# Fitting a minibinder to 7,8-dihydroneopterin aldolase

A tyrosine on a β-strand marks this site on 7,8-dihydroneopterin aldolase, a folate synthesis enzyme, here from Brassicaceae. Around it lie hydrophobic side chains, charged residues and accessible backbone groups. The binder is a 64-residue miniprotein that lays two helices across this surface. All structures and outcomes here are model predictions, and none has been checked by experiment.

Target sequence: MKSSLETTAPATVEPRVLGTESSEKNSSMTGDKLRLKGLKFYGHHGAIPEEKTLGQMFLVDIDAWMSLREAGESDNLADTISYVDIFSIAKEIVEGSPKNLLEAVAEQIASRTLETFHQITAVRVKVSKPNVALIKTTIDYLGVEIVRQRKH

Starting binder: NSKELLLKMAEQQAELFERMMKEEEEYYKSLGEDPSDSAPGIQLEENYQKFKKQAEKVLKEIQQ

Predicted starting complex, target first:
């Protein structure tokens, strides 16, 4: 009866090293969302002085939950939020004042987005560094992914 | 050793940009397009120019 629905989904294979998904997948992170994937900015974040001096590429993904029904029905730009405005928030923060931690960069993007757009109920922000200065790696897996929900 | 770390980081960044720009060129070529006409391609080029300028400044300061 219920045996076939609990198949091991491939989703458990990939990114579960973070371990934060179950409690934050509840109600406010289902449904419609705006999606900005693959944003790339050159910034100077890092706790190592050489990272602040030279700078590096940072990769950013943003999901912003909000209803898209009104815009979908009206085809009116006034009924949605421009993705350009969310892009500009991320650009300003990543290209702006250096932070020591990726957590701080992601936090500022998330909080600024929620503060700016009351229609957004939750955001997911992923910030990654393609190379880590003190760790020999050829991949861009070092990063943080945070989820923030609107507080009342 | 700070000089060595900066040079190593600059080398790693240059290799990353080379790979990303090559992959992007191949992707748009497969579509019959030019990356210079796309927002992702324009952004990648801007980031590369920022890197080049900063790397040149750092290398100059290492020589003093």
């Amino acid at each position: 009866m219920k045996s076939s629905l609990e198949t091991t989904a491939p989703a458990t294979v990939e990114p579960r090293v973070l371990g934060t998904e179950s409690s934050e997948k509840n109600s406010s992170m289902t449904g419609d969302k705006l999606r900005l994937k693959g944003l790339k900015f050159y910034g100077h974040h890092g706790a190592i002085p050489e990272e602040k001096t030279l700078g590096q590429m940072f990769l950013v993904d943003i999901d912003a939950w909000m209803s898209l029904r009104e815009a979908g029905e009206s085809d009116n730009l006034a009924d949605t939020i421009s993705y350009v405005d969310i892009f500009s928030i991320a650009k300003e923060i990543v290209e702006g004042s250096p932070k020591n931690l990726l957590e701080a960069v992601a936090e500022q993007i998330a909080s600024r987005t929620l503060e700016t757009f009351h229609q957004i109920t939750a955001v997911r922000v992923k910030v990654s560094k393609p190379n880590v200065a003190l760790i020999k790696t050829t991949i861009d897996y070092l990063g943080v992914e945070i989820v923030r929900q609107r507080k009342h | 050793n700070s000089k060595e770390l900066l040079l190593k980081m600059a080398e790693q960044q240059a290799e990353l940009f080379e790979r990303m720009m090559k992959e992007e060129e191949e992707y748009y070529k497969s579509l019959g397009e030019d990356p210079s006409d796309s927002a992702p391609g324009i952004q990648l080029e801007e980031n590369y120019q920022k890197f080049k300028k900063q790397a040149e400044k750092v290398l100059k300061e290492i020589q003093q």

The tyrosine is target Y42. Each variant is built on, and compared with, the best design so far, called the baseline. Changes always refer to binder residues.

## The helix ends and the target's loops

L5->D + L6->I, near the start of helix 1, is inferior by the score. Both leucines pack on target E50, and L6 also reaches target T53. Aspartate brings a negative charge beside E50, isoleucine loses T53, and binder S2 gives up its hydrogen bond to E50. Repulsion is plausible, but the two changes cannot be separated.

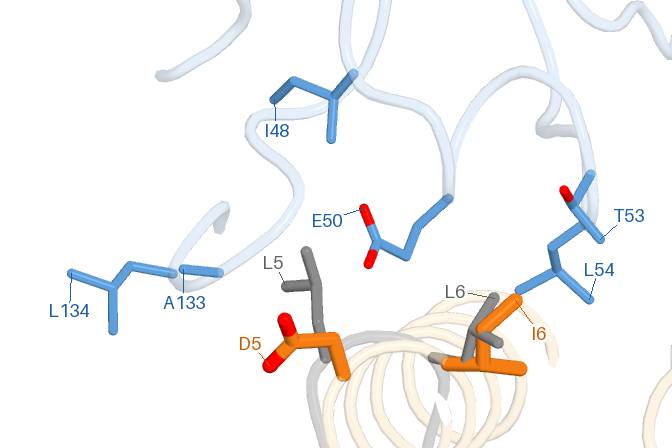
L5->D + L6->I near target E50 and T53, with old side chains gray, new ones orange and target residues blue. These views use one predicted model apiece and draw its polar contacts as dashes; the text counts only contacts that most of the models share.

A39->L, in helix 2, scores level with the baseline, which stays. Neither alanine nor the larger leucine makes steady contact with the target, although binder Q43 now packs on target F87.

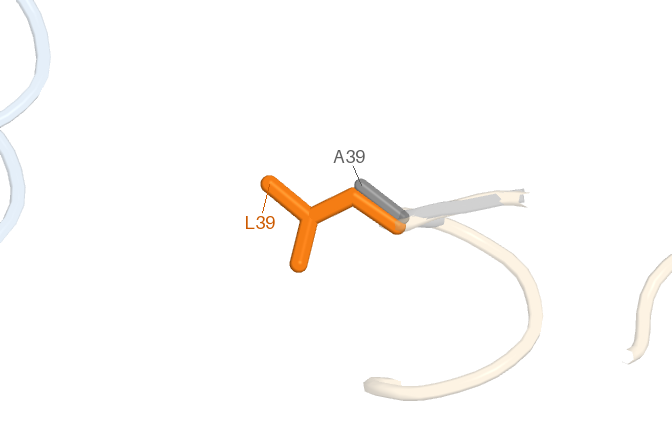
A39->L, with no target residue close enough to be drawn.

By the score, L16->A + V58->T is far inferior. In helix 1, L16 packs on target P130, which alanine fails to reach. In helix 2, V58 packs on target L54, whereas the more polar threonine only grazes it and T53. Binder M20 also loses target K40. Reduced nonpolar packing probably matters, though either change could dominate.

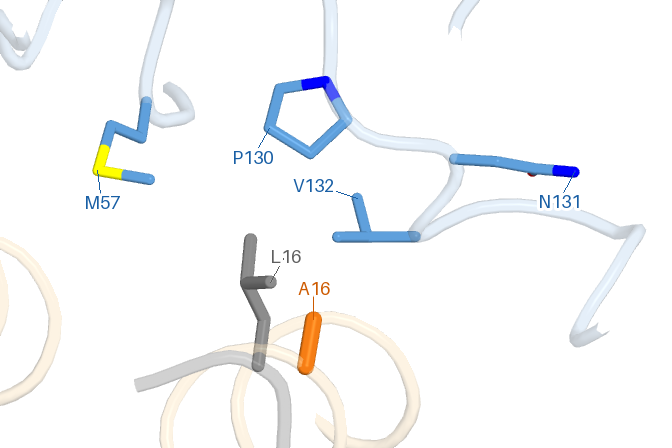
L16->A beside target M57, P130 and N131.

L5->F gives an inferior score. The ring keeps leucine's contact with target E50 and adds target I48 and L134. These extra contacts do not explain the result, but they show that touching more of the target need not help.

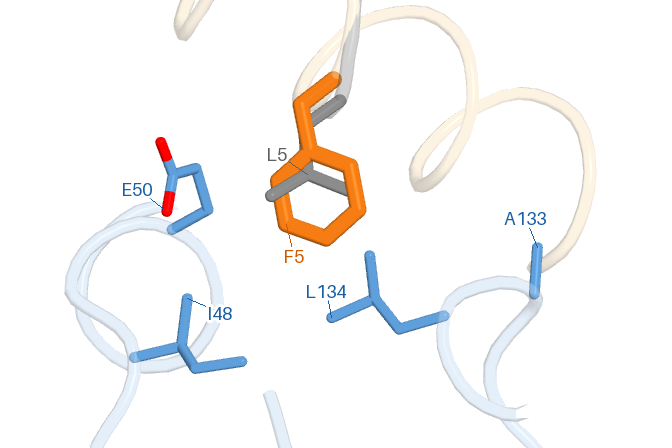
L5->F among target I48, E50 and L134.

L5->Q is also inferior to the baseline. Glutamine still packs on target E50, and binder Q12 gains target A133. Since an aromatic ring and a neutral amide both fall short, the position seems to prefer leucine's combination of moderate size and nonpolar surface.

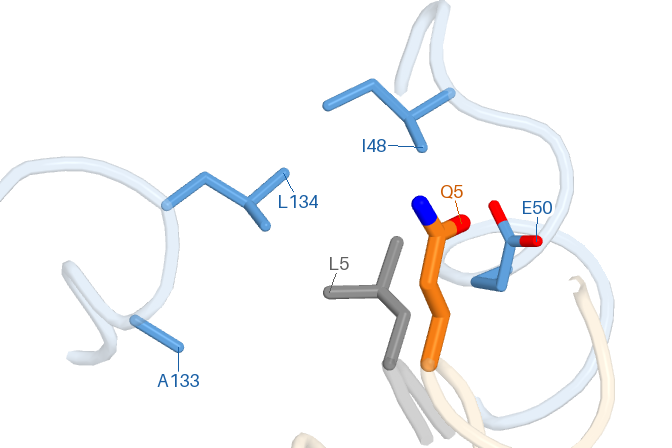
L5->Q near target I48, E50 and L134.

## Around target Y42 and L54

The score rates F51->L, in helix 2, inferior. Leucine packs on target Y42 as phenylalanine does, but cannot pair one aromatic ring with another. Despite gains elsewhere, binder Q43 and Q54 lose their hydrogen bonds to the backbone of target K40 and T53, and binder V58 leaves target L54. The ring may help seat the whole helix.

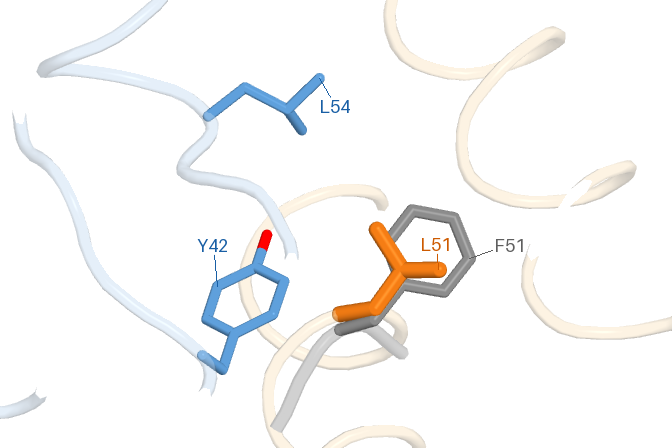
F51->L beside target Y42 and L54.

With L16->I + K50->L, the score is essentially unchanged, and neither change is kept. Isoleucine preserves packing on target P130. Leucine at 50, in helix 2, stays on target Y42 but gives up both a salt bridge to target E95 and an unfavorable approach to target K91. Those electrostatic effects may offset each other.

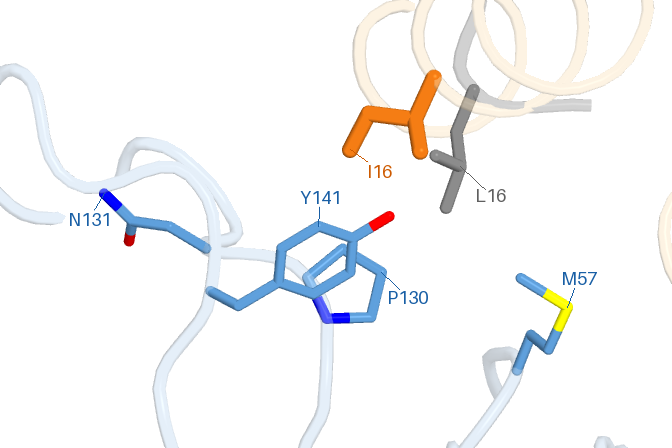
L16->I near target M57, P130 and N131.

Q13->W, in helix 1, proves inferior by the score. Glutamine packs on target Q56. Tryptophan retains that contact, adds target L54, P130 and V132, and hydrogen-bonds to the backbone of target G55. The contacts offer no explanation, though so large a ring may be awkward to accommodate.

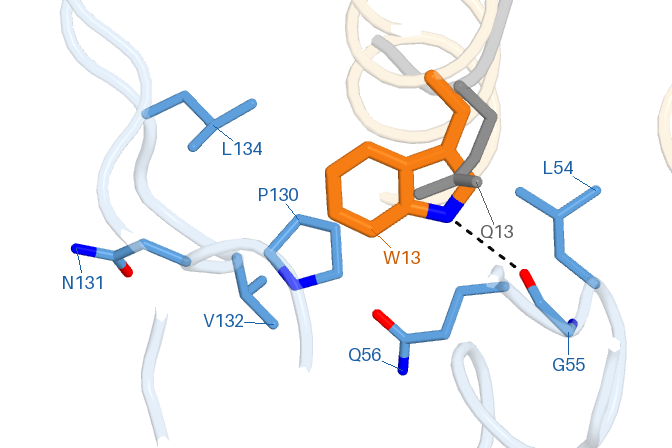
Q13->W among target L54, G55, Q56, P130 and V132.

Q54->R, late in helix 2, ties with the baseline and is set aside. Like glutamine, arginine packs on target H44 and L54 and hydrogen-bonds to the backbone of target T53. Both have flexible chains ending in hydrogen-bond donors, and the added charge finds no salt bridge.

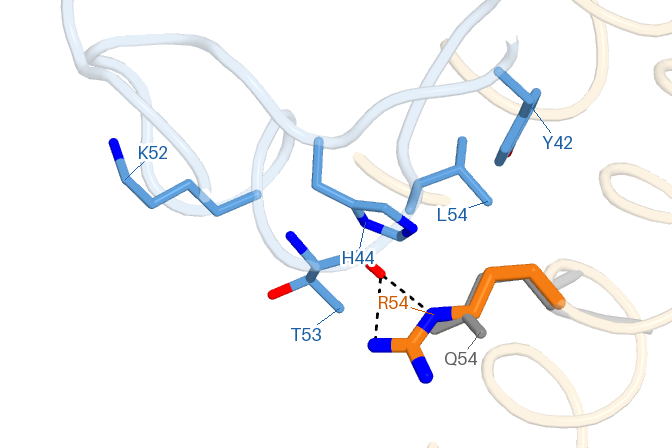
Q54->R beside target H44, T53 and L54.

## The target's strands and their flanks

N47->S, in the middle of helix 2, is superior by the score and becomes the baseline. Asparagine hydrogen-bonds to the backbone of target K40 and Y42 and packs on target F41 and M57, whereas serine only brushes this area. Some other contacts go too, but binder A10, L16 and Q43 gain packing on target L54, M57 and F41, respectively. A smaller side chain may let the surrounding residues settle more favorably.

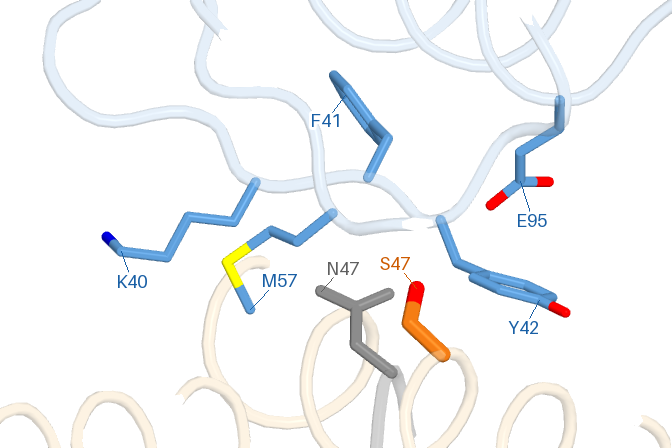
N47->S facing target K40, F41, Y42 and M57.

M20->F, in helix 1, leaves the score about where it is, so methionine stays. Both side chains pack on target K40 and M57, and the ring also reaches target L59. The position apparently accepts either large hydrophobic residue.

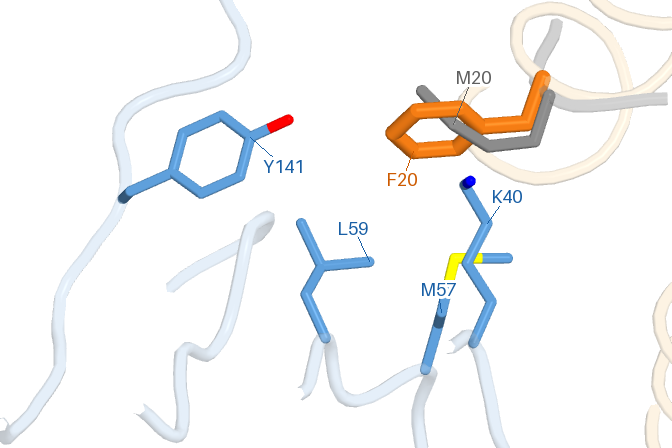
M20->F near target K40, M57 and L59.

K50->R is on a par with the baseline and is not carried forward. Arginine retains the packing on target Y42 and the salt bridge to target E95. Lysine's close approach to the like charge of target K91 disappears, without evident benefit.

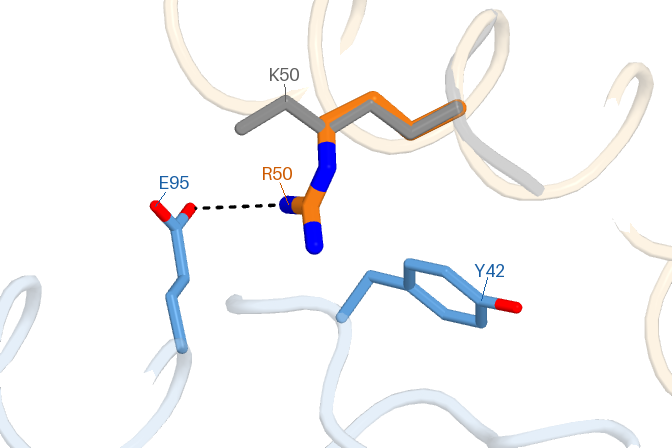
K50->R beside target Y42 and E95.

L5->A + L44->V yields a far inferior score. The shorter side chains still touch their partners, target E50 for position 5 and target K40 for position 44 in helix 2. However, binder S2 loses its hydrogen bond to E50, and binder F17 loses target Y42. Trimming both leucines may loosen the fit, but their shares of the loss are unknown.

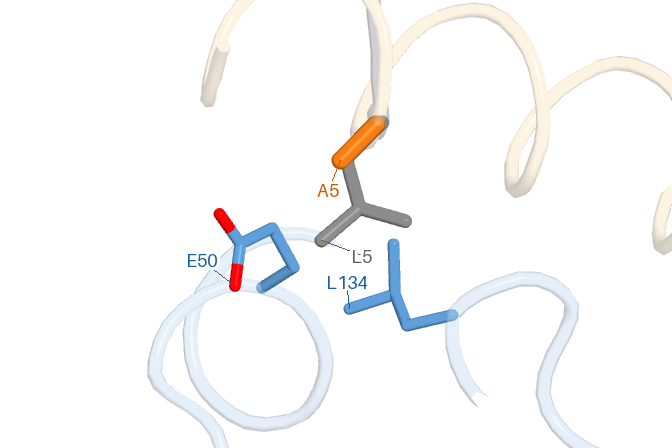
L5->A near target E50 and L134.

For Q43->D + Q54->Y, both in helix 2, the score is inferior. In this baseline, Q43 packs on target F41 and F87 and hydrogen-bonds to target K91 and E95, while the shorter aspartate only skims target G38 and K40. Tyrosine packs on target Y42 and H44 but lacks glutamine's contact with target L54 and its bond to the target T53 backbone. The binder also shifts position, making the cause harder to assign.

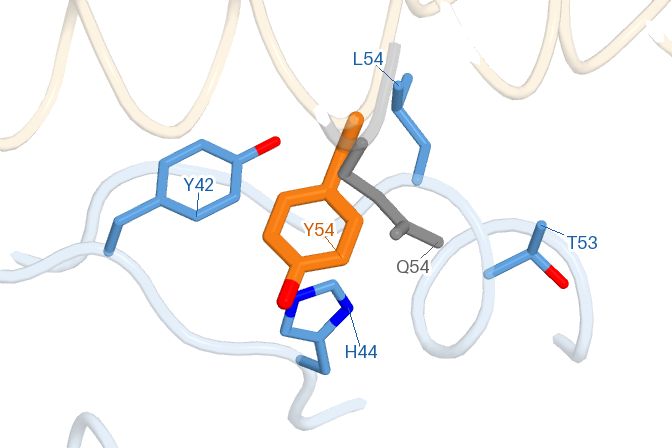
Q54->Y among target Y42, H44, T53 and L54.

## The rim of the interface

A39->L + Q54->R is superior by the score, and both changes enter the baseline. Where alanine has no steady contact, leucine now packs on the hydrophobic target residues V84 and F87. Arginine keeps the hydrogen bond to the target T53 backbone and exchanges packing on target L54 for H44. Binder S47 gains packing on target Y42, and binder Q12 a backbone hydrogen bond with target N131. Each change alone is neutral on the starting design, so the gain may depend on their combination, on S47, or on both.

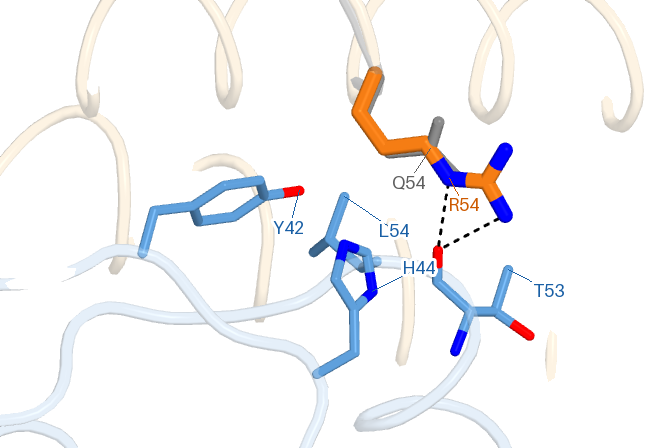
Q54->R near target Y42, H44, T53 and L54.

K8->M, in helix 1, makes no real difference to the score and is not adopted. Lysine has no steady target contact, and methionine only just reaches target L134, probably too slightly to benefit from being nonpolar. The binder moves, and its Q12 loses the bond with target N131.

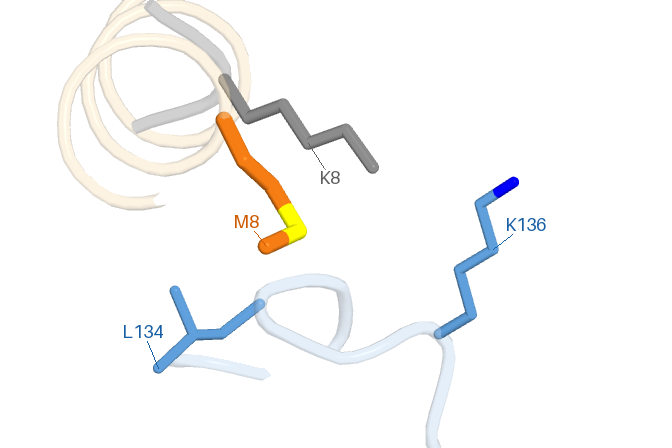
K8->M near target L134 and K136.

M20->F + Q43->N comes out inferior by the score. Phenylalanine preserves packing on target K40 and M57. Asparagine, one carbon shorter than glutamine, loses target F41, F87, K91 and E95, and binder L39 also loses F87. Because M20->F alone is neutral on the previous baseline, shortening position 43 is the likelier cause.

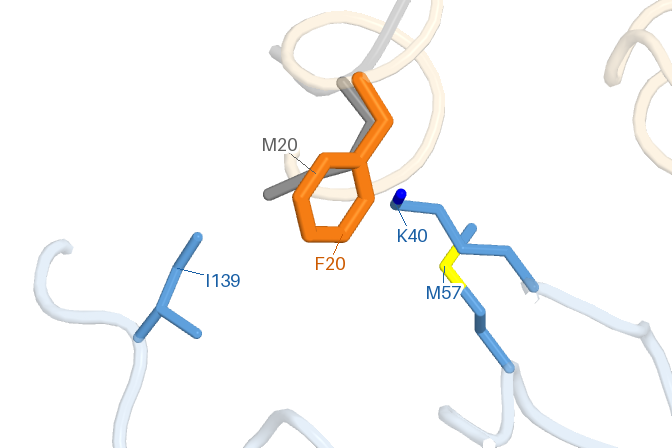
M20->F near target K40, M57 and I139.

## The assembled complex

The best design carries A39->L + N47->S + Q54->R. It is superior to the start by the score, and its interface is predicted with confidence.

Final binder: NSKELLLKMAEQQAELFERMMKEEEEYYKSLGEDPSDSLPGIQLEESYQKFKKRAEKVLKEIQQ

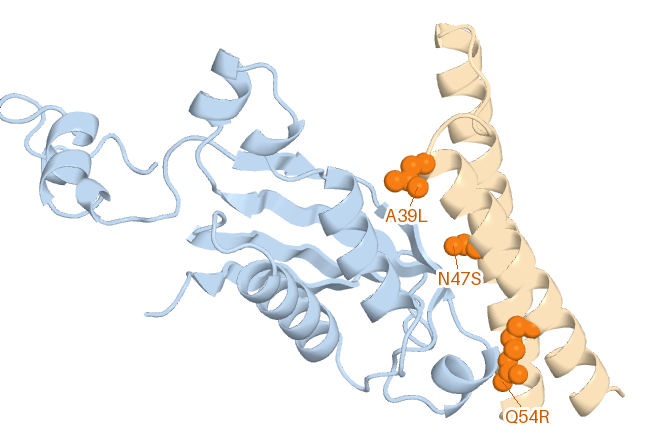
The whole final complex, with the target pale blue, the binder pale orange and the side chains that differ from the start as orange spheres.

## What the target wants from a binder

Along helix 1, the predictions favor moderate nonpolar side chains. Leucine is preferred at binder position 5, against target E50 and L134, and leucine or apparently isoleucine suits position 16, against target P130. Position 13 does better with glutamine than tryptophan, while position 20 accepts methionine or phenylalanine over target K40 and M57.

Along helix 2, they favor phenylalanine at binder position 51 against target Y42, and a small serine at 47, which in the final model hydrogen-bonds to that tyrosine's backbone. Position 43 appears to need glutamine's reach to meet target F87, K91 and E95. With S47 present, leucine at 39 on target V84 and F87 is favored together with arginine at 54 on target H44 and T53. Position 50 seems tolerant, provided perhaps that it still packs on Y42.

The predictions argue against large rings at binder positions 5 and 13. Less certainly, since these changes come in pairs, they disfavor an acid beside target E50, shorter side chains at 5, 16, 43 and 44, and threonine at 58. Extra contacts alone are a poor guide here, and a change that is neutral in one design can be part of a predicted gain in another.